# Side-chain swaps in a nanobody against a DUF5655 domain-containing protein

The target, a DUF5655 domain-containing protein from Spirochaetia: MDIQTFFASFPESYKIYLVVNEVIDALGPSVVQITTSQIRYTASHHFAYLWIPGRYQKGRVAPLVLSIPLPYVDATVEWKEVVEVSPKVFMHHKELWTSSDLDHRLVHILRSSYAQ

The starting nanobody, numbered sequentially along its chain: QVQLVESGGGLVQAGGSLRLSCTASGRTFGKYSFAWFRQAPGKERDRVSAISDDGSRTWYHDSVKGRFTISRDNAKNTVYLQMNSLKPEDTAVYYCAASKSMFFLIDEFVSYWGQGTQVTVSS

A model of the two together, with the target as the first chain:
């Protein structure tokens, strides 16, 4: 699947994605995999995921979610939810209503996940 | 630790019905939201239906809406998928999946997967 197909019905989500993708590119090399459900970024491990909540829920939902796995629970960012998805893997979900929601604290956490 | 076991799959003619069951072992069934996924040969695993932990919210993929019904019985630790008006394109391995939030019942965020049950719909 390609990026155009993934965002075909979600133009607001695509605009935010462009900013997030540029930030992720700036972290360093990574491999991108795109499925029907998500965009996954991989370096030494899977360090970031982008997905569209409007594909799975009706009503007013964020255009995009950035999900970041960490070996600990972060308290510095206001997460929508943090879920232990396997032992010592905590998935941190951040709603992105606009590209400005990708702030310096969130970028710091993203860099921390990249460096894991 | 939770184990999920699917049952009720099989061979059925187009227009027929099947009821899938997913039984969970473990102490925390009521804390989980559940989904059914399916994977046809050569295709990605895709979410078919989902149900919240208290059963108050459900979701259906457009391709199955009106034909499939998800339900749960917390006393029996079981999730069901009633599949009516089956079509050949419904042929797939069906997987039960669990996560703490219905919002996060997306493939890589799923906490527990079942082993799958084959559904084959012949024309």
């Amino acid at each position: 699947m390609d990026i155009q197909t993934f965002f075909a019905s979600f133009p607001e989500s695509y605009k935010i994605y462009l900013v997030v993708n540029e930030v992720i590119d700036a972290l360093g090399p990574s491999v991108v995999q795109i499925t029907t459900s998500q965009i996954r970024y991989t370096a030494s491990h899977h360090f970031a995921y982008l997905w569209i909540p409007g594909r799975y829920q009706k009503g007013r939902v964020a255009p995009l979610v950035l999900s970041i796995p960490l070996p600990y629970v972060d308290a510095t960012v206001e997460w929508k939810e943090v879920v232990e998805v396997s032992p010592k893997v905590f998935m941190h979900h951040k709603e992105l209503w606009t590209s400005s929601d990708l702030d310096h604290r969130l970028v710091h956490i993203l860099r921390s996940s990249y460096a894991q | 630790q939770v184990q999920l076991v699917e049952s009720g799959g099989g061979l059925v003619q187009a227009g027929g019905s099947l009821r899938l069951s997913c039984t969970a072992s473990g102490r925390t069934f009521g804390k989980y939201s559940f989904a059914w996924f399916r994977q046809a040969p050569g295709k990605e695993r895709d979410r078919v239906s989902a149900i919240s932990d208290d059963g108050s919210r459900t979701w259906y993929h457009d391709s199955v809406k009106g034909r499939f019904t998800i339900s749960r019985d917390n006393a029996k630790n079981t999730v069901y998928l009633q599949m009516n008006s089956l079509k050949p394109e419904d042929t797939a391995v069906y997987y039960c999946a669990a996560s703490k939030s219905m919002f996060f019942l997306i493939d890589e965020f799923v906490s527990y997967w079942g082993q799958g049950t084959q559904v084959t719909v012949s024309s």

All structures and outcomes here come from computation, and no affinity was measured.

Candidate 1. I106R changed the binder's CDR3 loop. The starting design, serving as the reference, had no reliable placement on the target, so I106 had no known partners. The swap rendered the binder less potent in the prediction. Placement stayed uncertain, and no contact could explain the cost of trading a hydrophobic side chain for a charged one.

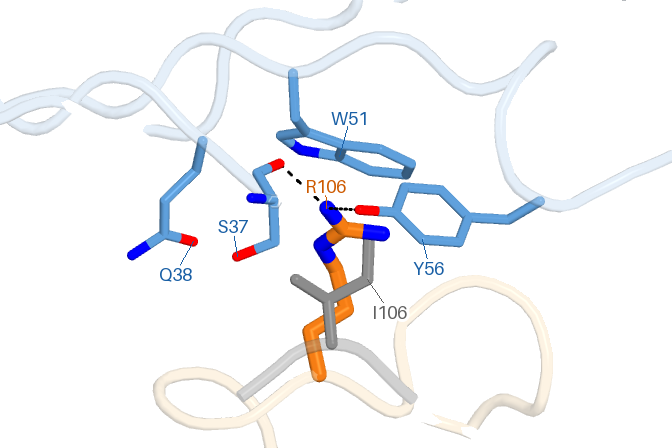
I106R near target Q38, W51 and Y56, with the old side chain gray, the new one orange and target residues blue. Each close-up shows one of several predicted models, with close polar atoms joined by dashes; the text follows the consensus of the predictions, so the two can differ.

Candidate 2. E108W replaced a CDR3 acid, its contacts likewise unknown, with a large aromatic. When it went into the binder, predicted affinity fell. The model still could not settle the complex, leaving the cause open.

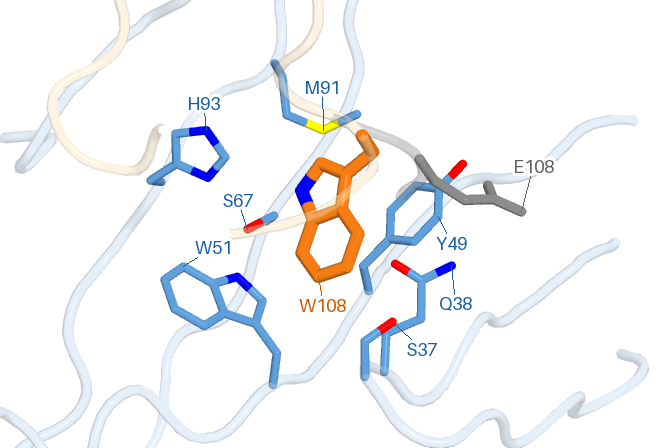
E108W with target Q38, Y49, W51 and H93.

Candidate 3. F109Y added a hydroxyl to a CDR3 ring with no established partners. Following this swap, the target was predicted to be bound worse than by the reference. No trustworthy pose emerged to show why.

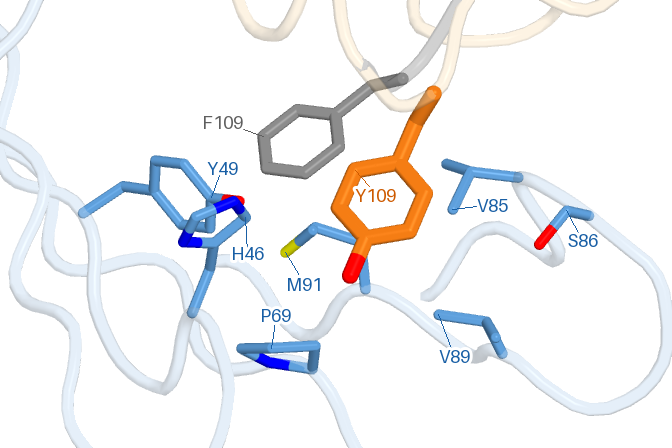
F109Y near target Y49, V85 and M91, with the old binder laid onto the new pose.

Candidate 4. W59D+E108W removed an aromatic from CDR2 and added one to CDR3, both at positions with unknown contacts. What the pair did to predicted binding was reduce it. The pose remained doubtful, and since E108W had already lost alone, W59D could not be singled out.

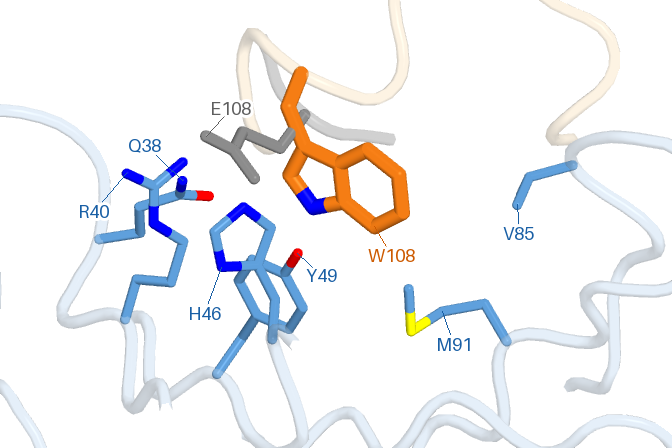
E108W, from W59D+E108W, with target Q38, R40 and Y49.

Candidate 5. R57S+F104Y removed a CDR2 charge and added a CDR3 hydroxyl, again where no partners could be assigned. Predicted binding stayed about where it was. The complex was still unresolved, and neither swap was carried forward.

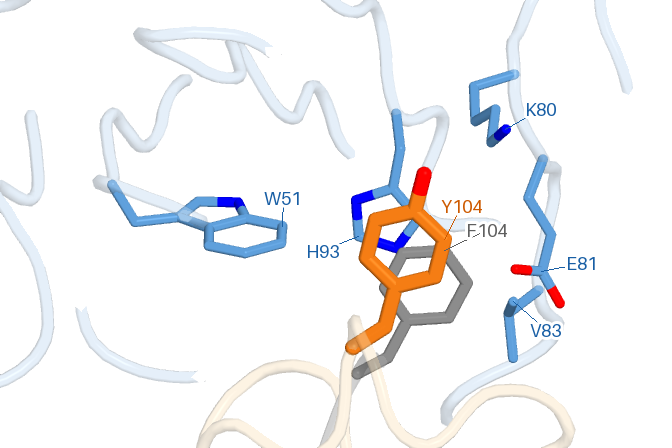
F104Y, from R57S+F104Y, with target W51, K80, E81 and H93.

Candidate 6. I106M exchanged the branched isoleucine, still without defined contacts, for a flexible side chain. It left the binder's predicted potency essentially unchanged. No firm pose appeared, but the contrast with arginine suggested that this position preferred hydrophobic residues. Isoleucine stayed.

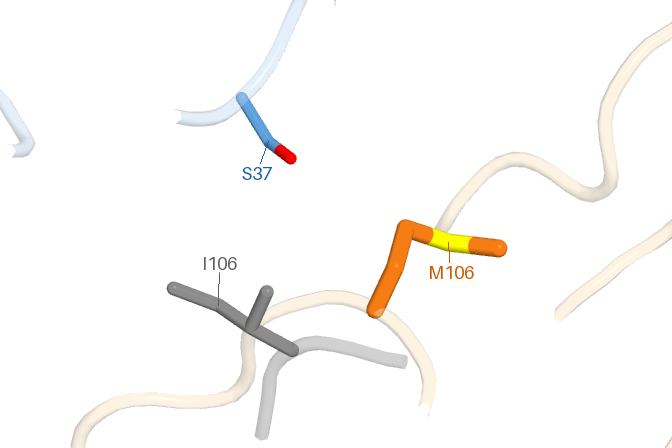
I106M near target S37, with the old binder laid onto the new pose.

Candidate 7. E108N replaced the CDR3 glutamate, whose partners remained unknown, with a shorter, neutral amide. With this swap in place, predicted affinity rose, and the candidate became the reference. The binder now had a credible pose, in which N108 hydrogen-bonded to target Q38 and lay against it and target Y49. An amide can both donate and accept hydrogen bonds, which probably suited the neighbouring glutamine better than glutamate or bulky tryptophan had.

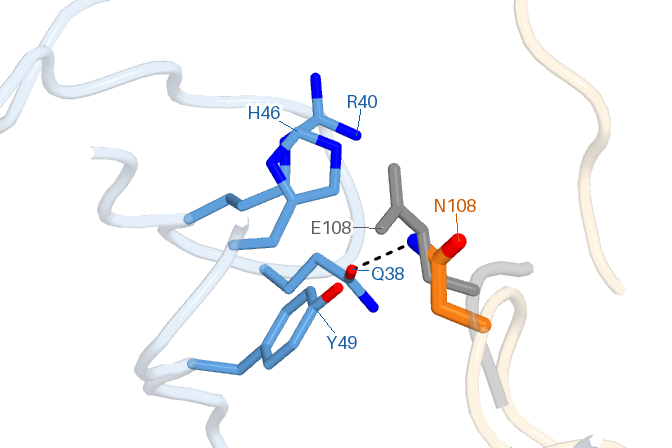
E108N with target Q38, R40, H46 and Y49.

Candidate 8. F109L altered a ring that, in the new reference, nestled against Y49, W51, S67, M91 and H93 on the target's strands. Following the swap, the target was predicted to be bound far worse. The pose became unreliable again. Leucine is hydrophobic too, so the patch seemed to need the size and flat face of phenylalanine.

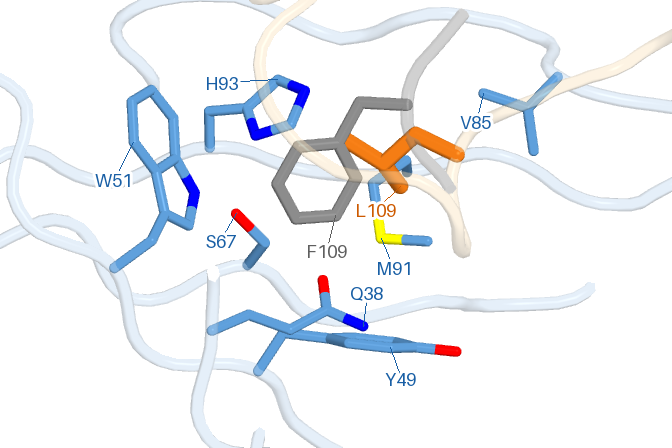
F109L with target Y49, W51, S67, M91 and H93.

Candidate 9. F103V shrank a CDR3 residue that touched target W51, P53, Q57 and V65 and made a backbone hydrogen bond to target Q57. It did essentially nothing to predicted binding and was not kept. Valine still reached target W51, P53 and Q57, though the V65 contact and the hydrogen bond were gone. The full ring was apparently dispensable here.

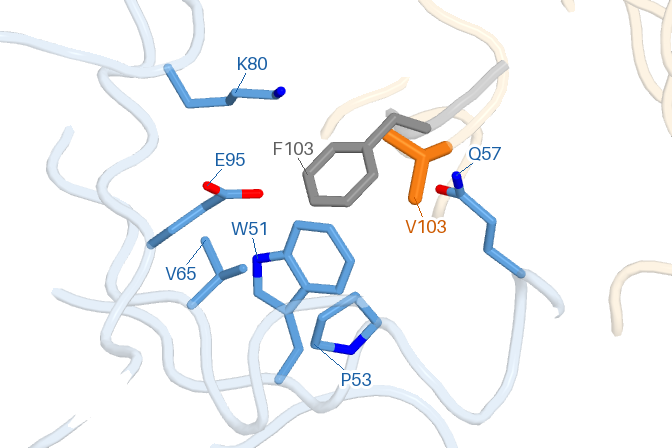
F103V with target W51, P53, Q57 and V65.

Candidate 10. D107K reversed the charge of a CDR3 residue whose backbone hydrogen-bonded to target Q38. Predicted binding went down. The binder no longer had a dependable placement. Lysine could in principle make the same backbone bond, so its length or charge may have unsettled the loop.

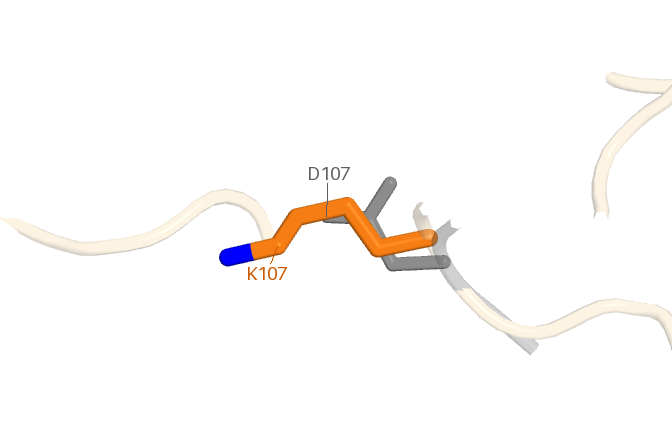
D107K, with no target residue close enough to be drawn.

Candidate 11. N108I removed the amide that bonded to target Q38 and rested against target Y49. The swap rendered the binder less potent in the model, and the pose grew uncertain. Isoleucine is similar in size but has no side-chain hydrogen bonding, which supported the idea that asparagine's polarity mattered.

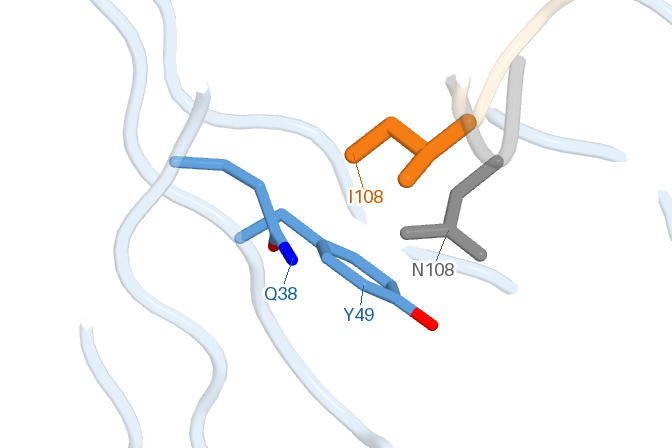
N108I with target Q38 and Y49.

Candidate 12. F104S took away a CDR3 ring that lay against target W51, K80, E81 and H93. When serine went in, predicted affinity rose sharply, and this became the reference. S104 hydrogen-bonded to target E81 and still touched target H93. Meanwhile, the binder's F103 left target P53 and Q57 for target K80 and H93. A small hydroxyl probably suited this charged spot while making room for the neighbouring ring, which the tyrosine of candidate 5 would not have done.

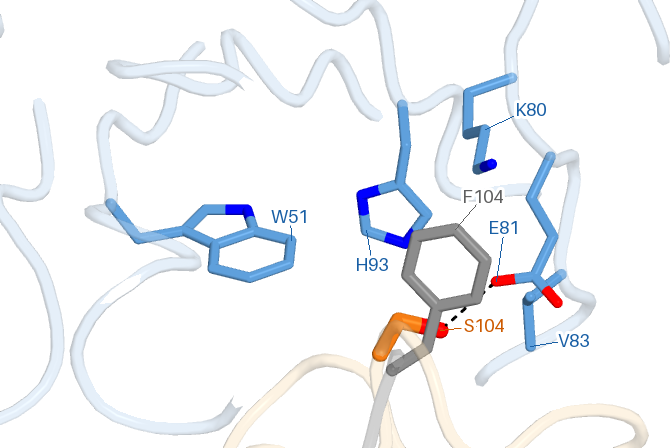
F104S with target W51, K80, E81 and H93.

Candidate 13. G30S+F103R paired a CDR1 position that made no lasting contact with the ring now touching target W51, V65, K80, E81 and H93. Following these swaps, the target was predicted to be bound worse than by the reference. S30 made no lasting contact either. R103 formed a salt bridge with target E81 but sat near the like charge of target K80, and the binder's S104 lost its bond to E81. This candidate alone could not separate the two swaps.

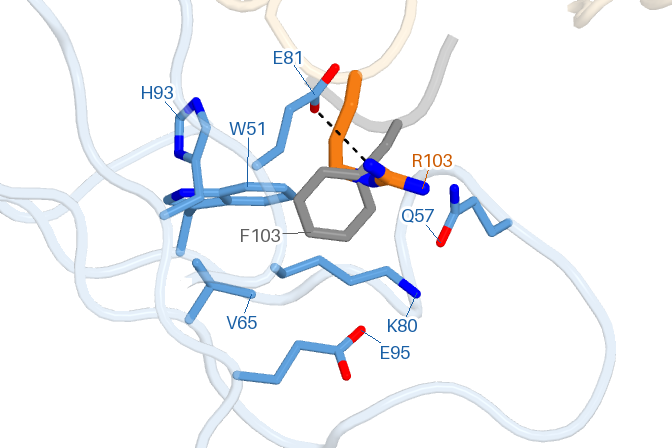
F103R, from G30S+F103R, with target W51, K80 and E81.

Candidate 14. F103R alone replaced that same ring against target W51, V65, K80, E81 and H93. What it did to predicted binding was reduce it greatly. Arginine again paired with target E81 beside target K80, while the binder lost the bonds from S104 to target E81 and from D107 to target Q38. The salt bridge seemingly could not repay the repulsion and the rearranged loop. Contacts did not explain why G30S had softened the loss.

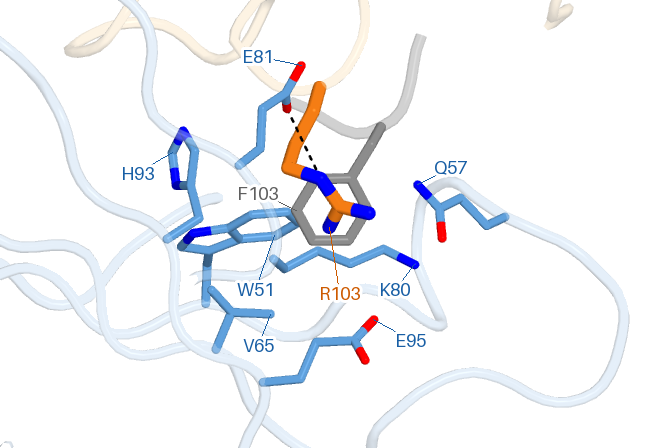
F103R with target W51, V65, K80, E81 and H93.

Candidate 15. R57S+F103R combined that replacement of the ring with a swap at a CDR2 arginine that had no persistent target partner. Predicted binding went down steeply. S57 found no partner, and R103 lay against target K80 without the salt bridge. Because F103R alone had fared similarly, it was the likely cause.

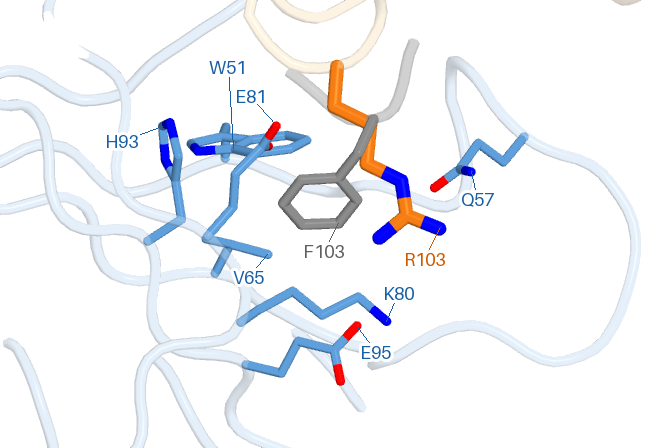
F103R, from R57S+F103R, with target W51, K80 and E81.

Candidate 16. F109Q put a polar side chain in place of the ring seated against target Y49, W51, S67, M91 and H93. It rendered the binder far less potent in the prediction. Glutamine hydrogen-bonded to target Q38 and H93 but kept only target M91 as a packing partner, and the binder's D107 and N108 lost their bonds to Q38. The new hydrogen bonds were apparently a poor substitute for aromatic packing.

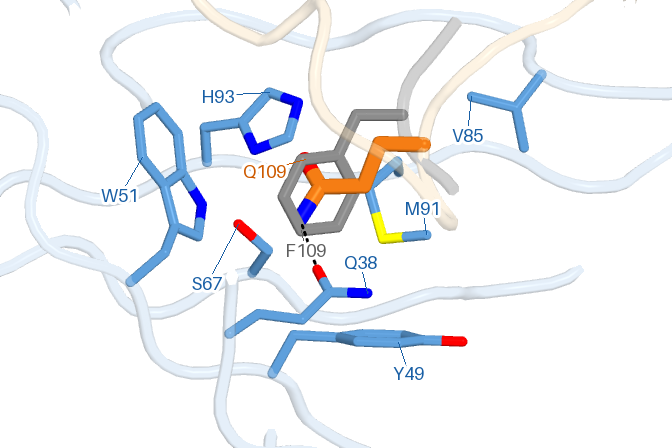
F109Q with target Q38, Y49, W51, M91 and H93.

Candidate 17. F109Y revisited the swap of candidate 3, now with the ring's seat on that same target patch defined. With tyrosine there, predicted affinity fell sharply. The ring kept all its partners and gained a hydrogen bond to target Q38, but the binder's D107 lost its backbone bond to Q38, and S104 slipped off target H93. The site probably fitted phenylalanine too closely to take a hydroxyl without disturbing the loop.

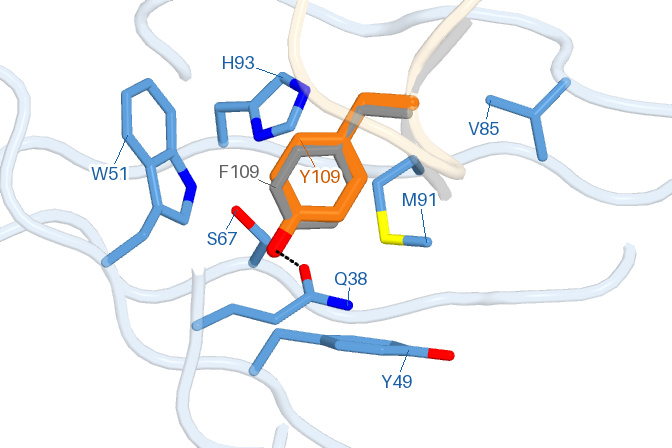
F109Y with target Q38, Y49, W51, S67, M91 and H93.

Candidate 18. M102Y+F103R changed a CDR3 methionine with no lasting target contact, along with the ring against target W51, V65, K80, E81 and H93. Following these swaps, the target was predicted to be bound better, and the pair became the reference. R103 remained beside target K80, but its backbone now bonded to target Q57. The binder also gained a backbone bond from T58 to target K58, and contacts from S101 to target V83 and S104 to target W51. Since F103R alone had lost badly, M102Y made the difference in this pairing. Y102 held no contact of its own, so it may have acted by reshaping the loop, and it was never tried alone.

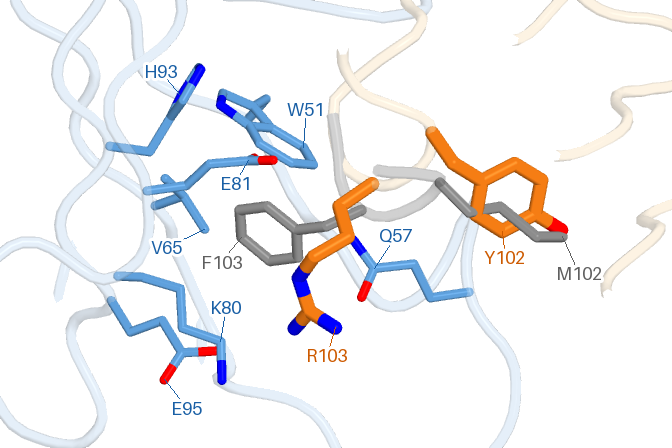
F103R, from M102Y+F103R, with target W51, Q57, K80 and E81.

Candidate 18 was the best design overall. It carried M102Y+F103R+F104S+E108N, had a confidently modelled interface, and was predicted to bind far better than the start.

Its sequence: QVQLVESGGGLVQAGGSLRLSCTASGRTFGKYSFAWFRQAPGKERDRVSAISDDGSRTWYHDSVKGRFTISRDNAKNTVYLQMNSLKPEDTAVYYCAASKSYRSLIDNFVSYWGQGTQVTVSS

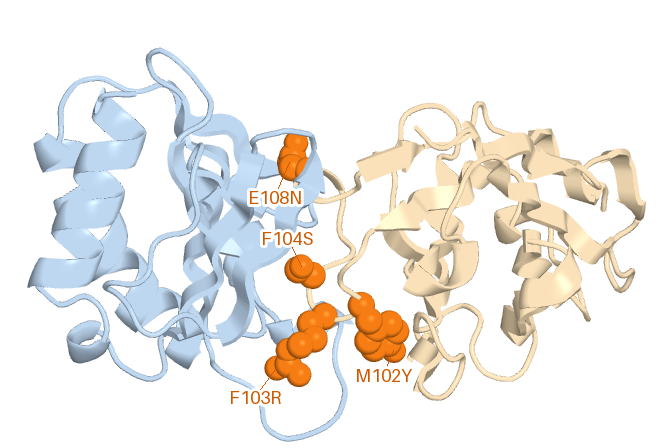
The final complex, with the target pale blue, the binder pale orange and the side chains that differ from the start as orange spheres.

For this target, the predictions favored an interface carried mainly by CDR3. They favored phenylalanine at binder position 109 against target Y49, W51, S67, M91 and H93, a small neutral amide at 108 bonding to target Q38, and a small polar residue at 104 near target W51 and H93. They also supported a hydrophobic residue at 106, which finally lay against target Q38, W51 and Y56, and aspartate at 107, which bonded to target S37. Outside that loop, the binder's R47 and W59 met target Y56, and its E44 bonded to target T36, though their contributions were never isolated.

The predictions argued against leucine, glutamine or tyrosine at binder position 109, tryptophan or isoleucine at 108, arginine at 106 and lysine at 107. Arginine at 103, beside target K80, was favored only when tyrosine accompanied it at 102.